# Mutating a minibinder against FliW

The target is the bacterial flagellar assembly factor FliW: MKIVSKAYGEIEVDERQCIAFPNGLPGFERLNEFVLMDAHQQPFYWLQSTELVEVAFVMIDPHIFRPDYAVDPAPEDLEDLGFQDGDELLVFAILTIPEEQRRMTANLQGPILINKRNRVAKQIIHTDQRWQVRHNIFEELARTRAC

The starting binder has 66 residues: QATLEIERELPEERYHKLPEFTKNFKRLLEFFADVEGVEAELHDDGSVTFTVYFKDEEARERFLNN

Predicted complex (target, then binder):
């Protein structure tokens, strides 16, 4: 299928890249249709609205810089995702990439979860205080040792 | 040329993912403008050592001090 992306203009994507957000995202509750695609710069991803071209998010798998990252979705979150036993959830953190790269942050408090089977997604909110809205990725990368 | 060594390890239950983790962590480091290159050495104990290359000491200091 053909879509218009903020980053790359008109592109062709596979229908399996289409992701449904039945309740949208905070601030964009009426946008329900997105496409998940690899960014040209690895290991980043784009989450692009197919309904409003100006709305797109850069994301990363948080395990790349925090291997101990874990999500604990509430029962309501799992219900919204249509989760069934044996389902696999993909986990992404939305990035903010300012002009100064070392100020790059990830929202670890509000990850995007995608149910791989049905391609339904939701942004959840952690209550665990370890995970911050503006988690500085550069500080994680610059640490010489971490588990 | 200046360098920095960064060590990471995965939990034992995730040792099989070490090659994929290594590739993605290297790519993330290479995203930064001050980083000229990254080499990785995987170890048998589920750890990896990344050697990060910088143009000069000033570039490395910018990387470390923020």

The site combines a hydrophobic patch, including FliW Phe44, Ile64, Phe65, Met104, Phe138 and Leu141, with a C-terminal tail around Thr144. The binder lays its first helix across the patch and its first strand along the tail, while its second helix reaches FliW Phe138 and Ala142.

Every structure here, and every gain, loss or lack of change, is a computational estimate rather than a measurement. Each step mutates the baseline, meaning the best design so far.

## Step 1: Glu9 to Asn

Binder Glu9, on the first strand, only grazes FliW Ala146. With Asn here, computed binding is essentially unchanged, and the baseline stands. Asn brushes FliW Pro67, Ala146 and Cys147, apparently too lightly to matter.

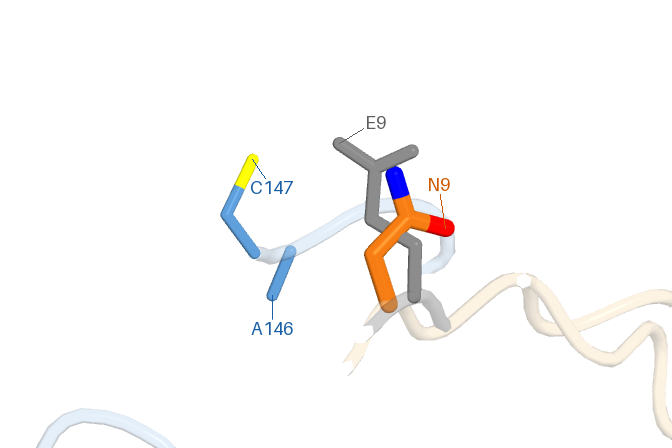
Glu9 to Asn, with the old side chain gray, the new one orange, and FliW Ala146 and Cys147 blue. Dashes in these pictures mark polar contacts in a single prediction; only those that persist from model to model count as bonds in the text.

## Step 2: Ile6 to Val

On the same strand, Ile6 rests against FliW Thr144. Val scores about level with the baseline and is not kept. One carbon shorter, it only skims FliW Leu141, Arg143 and Thr144, suggesting that close packing here contributes little.

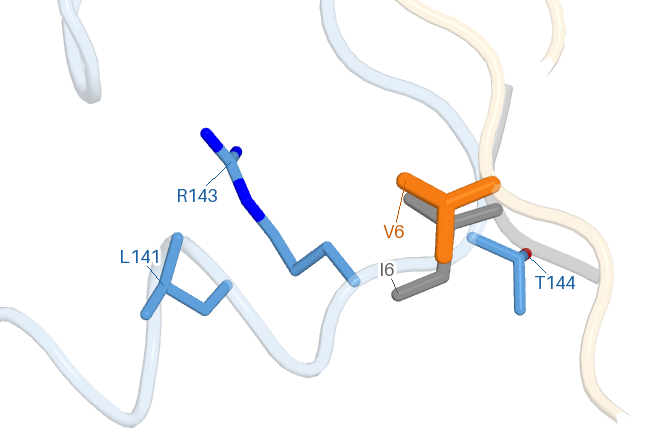
Ile6 to Val beside FliW Leu141, Arg143 and Thr144.

## Step 3: Asn66 to Tyr

The binder's last residue, Asn66, lies against FliW Arg102. Tyr is predicted to diminish binding, so Asn stays. The mutant cannot be placed reliably on the target, which leaves the cause unclear.

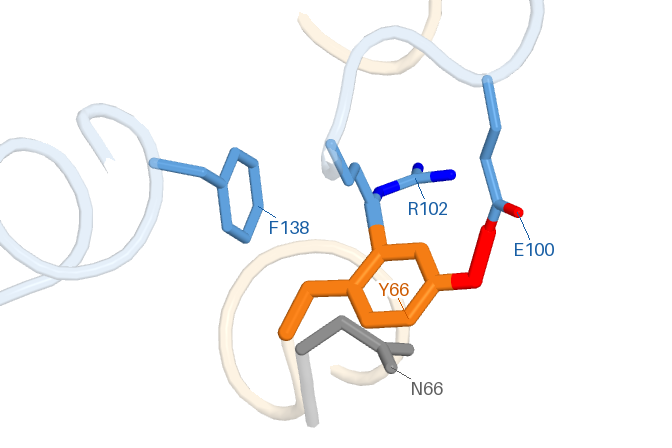
Asn66 to Tyr near FliW Glu100, Arg102 and Phe138.

## Step 4: Phe31 to Gly

Phe31, in the binder's first helix, contacts FliW Gln41, Phe44, Gln101 and Met104, and its backbone hydrogen-bonds to that Gln101. Computed binding goes down sharply with Gly, which is discarded. No trustworthy bound arrangement emerges, but Gly removes the whole side chain and tends to loosen helices, and either could contribute.

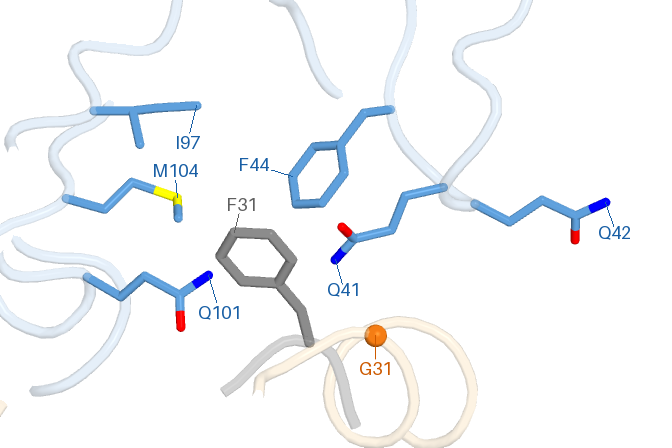
Phe31 to Gly among FliW Gln41, Phe44, Gln101 and Met104.

## Step 5: Phe31 to Ile

The same ring, between FliW Phe44 and Met104, now gives way to a branched aliphatic side chain. Ile scores above the baseline and is carried forward.

It keeps FliW Gln41 and Phe44 but lets go of Gln101 and Met104. Meanwhile binder Phe32 gains FliW Ile137, and binder Leu4 and Arg8 make new contacts in and near the tail. Taken with Gly, this suggests that position 31 needs hydrophobic bulk but no ring.

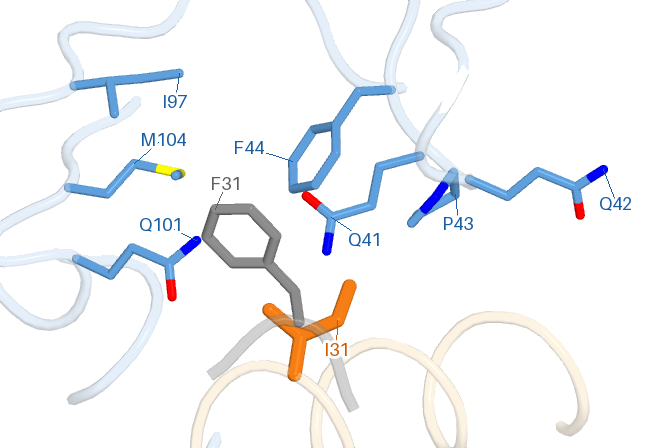
Phe31 to Ile among FliW Gln41, Phe44, Gln101 and Met104.

## Step 6: Arg14 to Thr

Early in the first helix, binder Arg14 leans on FliW His63. The Thr mutant scores far below the baseline and is dropped. Thr makes no lasting target contact, and binder Phe32 loses FliW Met104 and Ile137. The reach of Arg may help seat the whole helix.

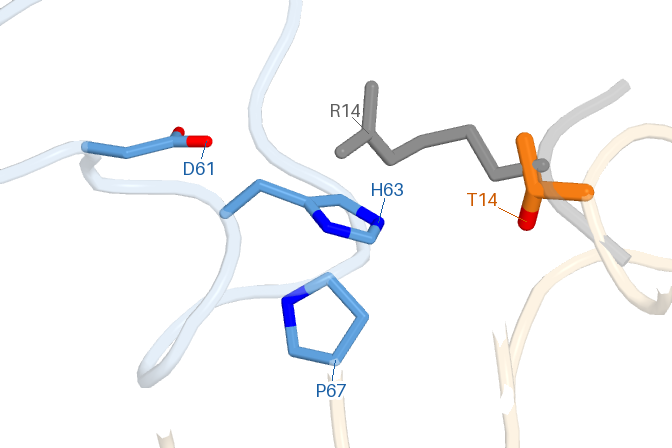
Arg14 to Thr near FliW Asp61, His63 and Pro67.

## Step 7: Leu28 to Val

Binder Leu28 points from the first helix into FliW Pro43, Ile60, Ile64 and Leu141. Computed binding goes down with Val, so Leu remains. Val keeps these partners except Ile60, and is probably too short to fill the hollow.

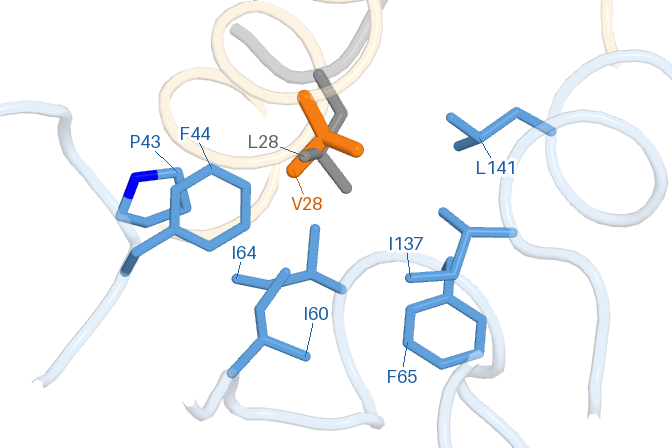
Leu28 to Val among FliW Pro43, Ile60, Ile64 and Leu141.

## Step 8: Ser47 to Thr

Ser47, on the binder's third strand, has no persistent contact with FliW. Thr is predicted to boost binding and joins the baseline.

It does not engage the target either. Among several shifts elsewhere, binder Asn24 gains FliW Pro43, and binder Arg27 hydrogen-bonds to FliW Gln42. Thr suits strands and may steady the fold, but no direct contact explains the gain.

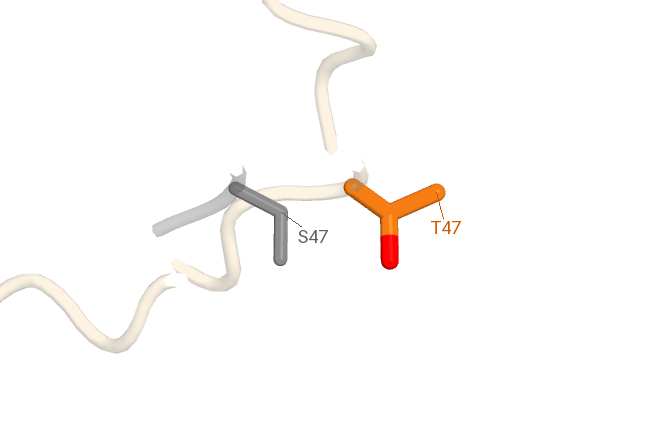
Ser47 to Thr, with no FliW residue close enough to draw.

## Step 9: Phe32 to Leu

At the end of the first helix, binder Phe32 nestles among FliW Gln101, Arg102, Met104, Ile137, Phe138 and Leu141. Leu scores below the baseline and is set aside. Of those partners it retains only Met104, Phe138 and Leu141, so the broad ring seems to fill this pocket better.

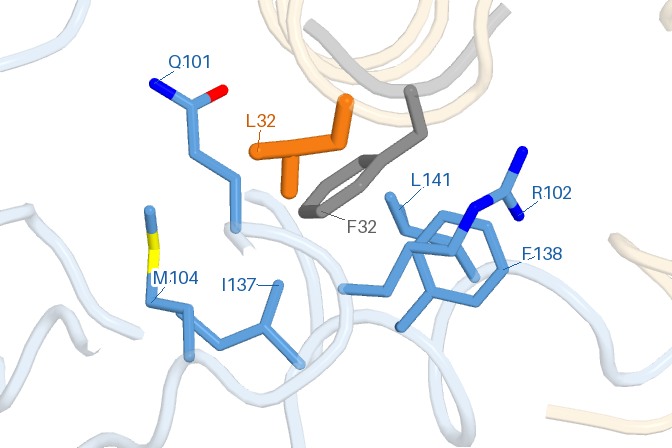
Phe32 to Leu among FliW Met104, Ile137, Phe138 and Leu141.

## Step 10: Arg62 to Tyr

Binder Arg62, in the second helix, hydrogen-bonds through its backbone to FliW Arg102. Tyr leaves computed binding about where it was and is not adopted. The bond survives, as a backbone interaction can, and added packing against that arginine brings no evident benefit.

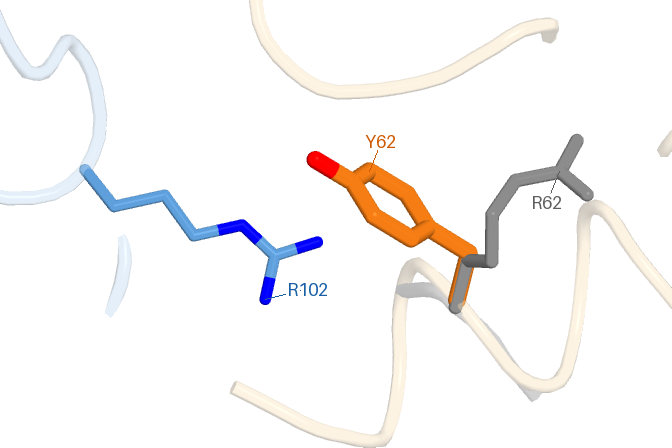
Arg62 to Tyr beside FliW Arg102.

## Step 11: Glu9 to Asn

In the current baseline, binder Glu9 sits against FliW Ala146. The Asn mutant scores about the same, so Glu stays. Asn makes only glancing contacts with FliW Pro67, Asp68, Ala146 and Cys147, consistent with a peripheral position.

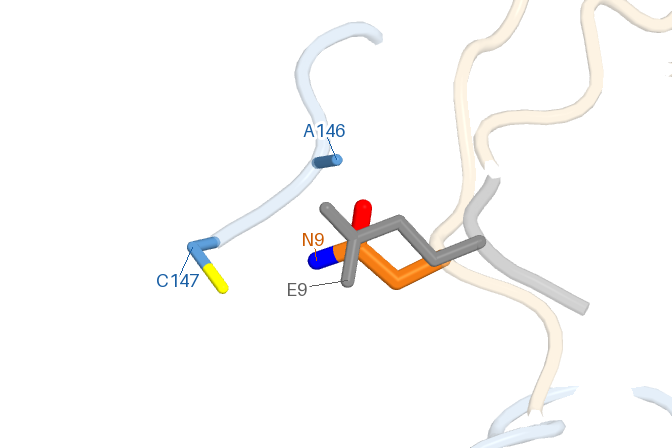
Glu9 to Asn beside FliW Ala146 and Cys147.

## Step 12: Asn24 to Ala

Binder Asn24, midway along the first helix, touches FliW Pro43 and Ile64. Ala is predicted to diminish binding greatly and is rejected. It reaches only FliW Ile64, and the hydrogen bond from binder Arg27 to FliW Gln42 disappears. Asn may hold this stretch against the target loop.

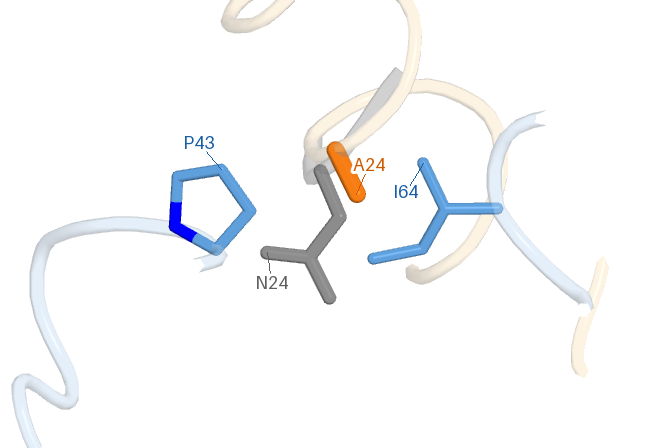
Asn24 to Ala beside FliW Pro43 and Ile64.

## Step 13: Glu9 to Asn and Phe21 to Tyr

Binder Glu9 touches FliW Ala146, while Phe21, in the binder's first helix, contacts FliW His63, Ile64 and Pro67. With both mutated, computed binding goes up, and the pair enters the baseline.

Asn9 stays marginal, and Tyr21 keeps only FliW His63. However, binder Arg8 gains a hydrogen bond to the backbone of FliW Phe65, and binder Pro11 meets FliW Asp68, so the binder may settle a little differently. Asn9 alone is neutral, but Tyr21 is never tested alone, so the credit belongs to the pair.

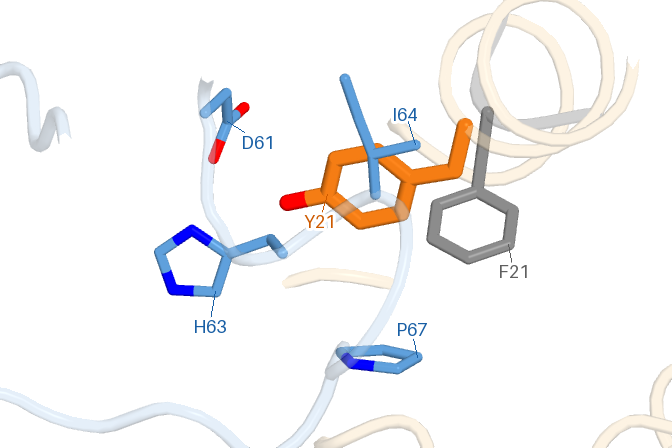
Phe21 to Tyr near FliW Asp61, His63, Ile64 and Pro67.

## Step 14: Phe32 to Leu

Binder Phe32 still occupies the pocket between FliW Met104 and Phe138. This time Leu scores far below the baseline, and Phe is retained. Leu touches FliW Gln101, Met104 and Ile137 but misses Arg102, Phe138 and Leu141. In both backgrounds it appears able to cover only part of the pocket.

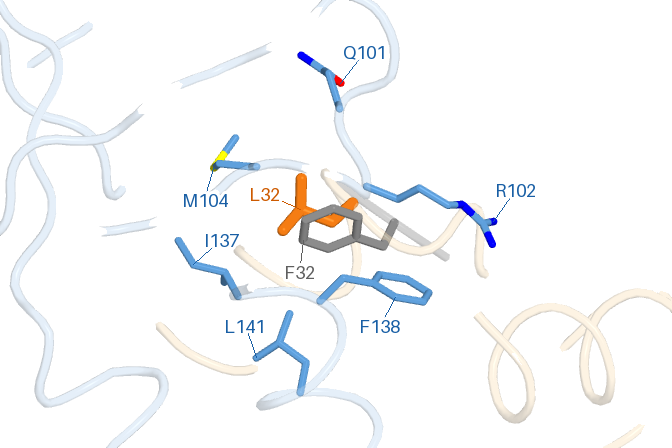
Phe32 to Leu among FliW Gln101, Met104, Ile137 and Phe138.

## Step 15: Glu7 to Asp

Binder Glu7 pairs its backbone with those of FliW Thr144 and Ala146, and lies against FliW Arg145. Computed binding goes down steeply with Asp, which is not kept. The mutant's position on the target is uncertain. Since the charge is preserved, shorter reach or Asp's poorer fit to strands may be responsible.

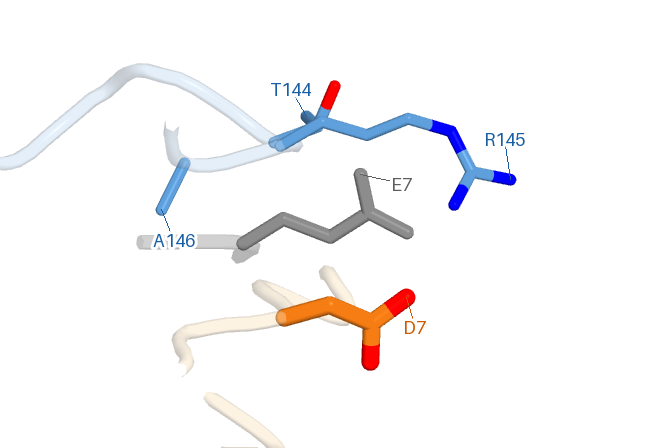
Glu7 to Asp alongside FliW Thr144, Arg145 and Ala146.

## Step 16: Asn66 to Gln

The backbone of binder Asn66 now hydrogen-bonds to FliW Arg102. Gln makes no appreciable difference to predicted binding, and the baseline holds. It merely brushes FliW Arg102 and Phe138, so the bond looks dispensable. This terminus may accept a similar amide more readily than a bulky Tyr.

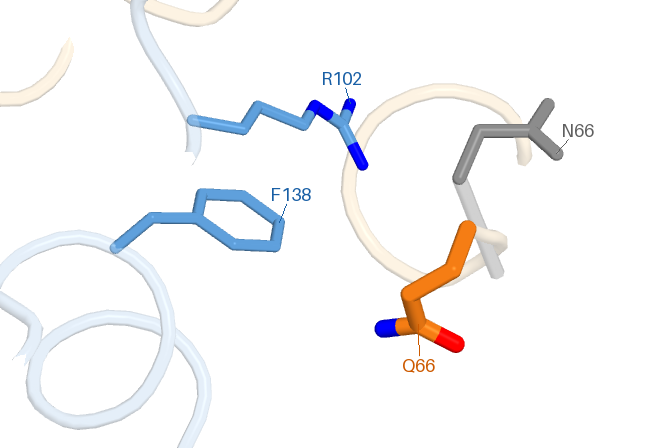
Asn66 to Gln near FliW Arg102 and Phe138.

## Step 17: Arg8 to Glu

From the first strand, binder Arg8 hydrogen-bonds to the backbones of FliW Phe65, Glu140 and Arg143 and touches Pro67, although it sits near the like charge of that Arg143. Glu is predicted to diminish binding severely, so Arg stays.

There is no dependable model of this complex. A Glu side chain cannot donate hydrogen bonds to backbone carbonyls, a loss that probably outweighs any relief of charge repulsion.

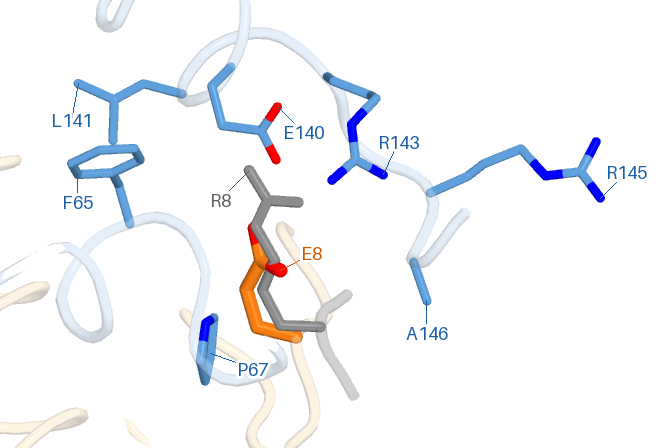
Arg8 to Glu, laid onto the baseline's pose, near FliW Phe65, Pro67, Glu140 and Arg143.

## Step 18: Leu10 to Thr and Phe32 to Trp

Binder Leu10, on the first strand, grazes FliW Pro67, while binder Phe32 fills its pocket beside FliW Met104 and Ile137. The double mutant scores far below the baseline, and neither mutation is kept.

Thr10 settles against FliW Pro67, and Trp32 holds only FliW Arg102, Phe138 and Leu141. Binder Leu4, Ile6 and Glu7 all lose interactions with FliW Thr144. An oversized ring might displace the binder, but the two mutations' effects cannot be separated.

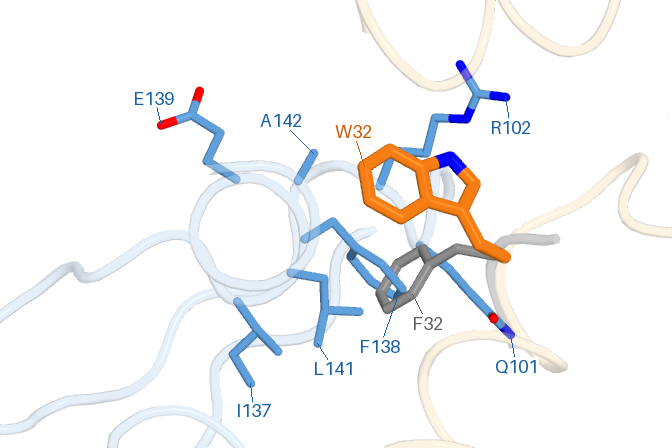
Phe32 to Trp among FliW Arg102, Ile137, Phe138 and Leu141.

## The resulting design and what FliW wants

The best design is that of step 13, which scores far above the start. It carries Glu9 to Asn, Phe21 to Tyr, Phe31 to Ile and Ser47 to Thr.

Its sequence is: QATLEIERNLPEERYHKLPEYTKNFKRLLEIFADVEGVEAELHDDGTVTFTVYFKDEEARERFLNN

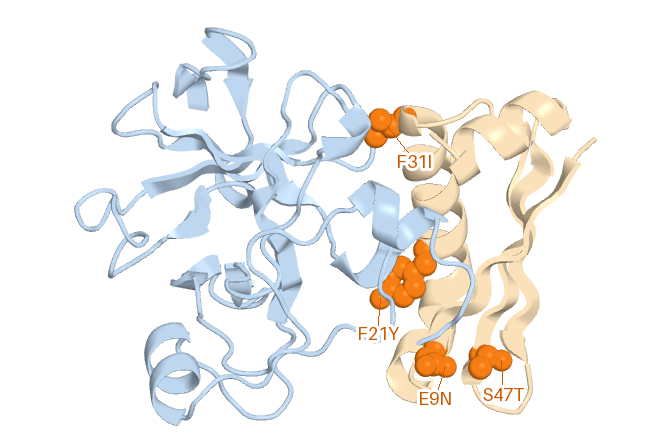
The final complex, with FliW pale blue, the binder pale orange, and side chains that differ from the start as orange spheres.

The predictions favor a binder helix whose side chains closely match the hydrophobic patch: Leu at 28, Ile at 31 and Phe at 32. Binder Phe25, Leu29 and Phe63 also line this surface, though they are untested. At the rim, the models prefer a long Arg14 against FliW His63, and Asn24 against FliW Pro43 and Ile64. Along the target's tail, they favor a paired binder strand with Glu at 7 and a hydrogen-bond-donating Arg at 8.

Computed binding also benefits from Thr47, away from the interface, and from Tyr21 together with Asn9. Binder positions 6, 9 and 62 tolerate the replacements tried. The predictions argue against shortening binder residues 7, 14, 24, 28 or 32, reversing the charge at 8, placing Gly at 31 or Tyr at 66, and combining Trp32 with Thr10.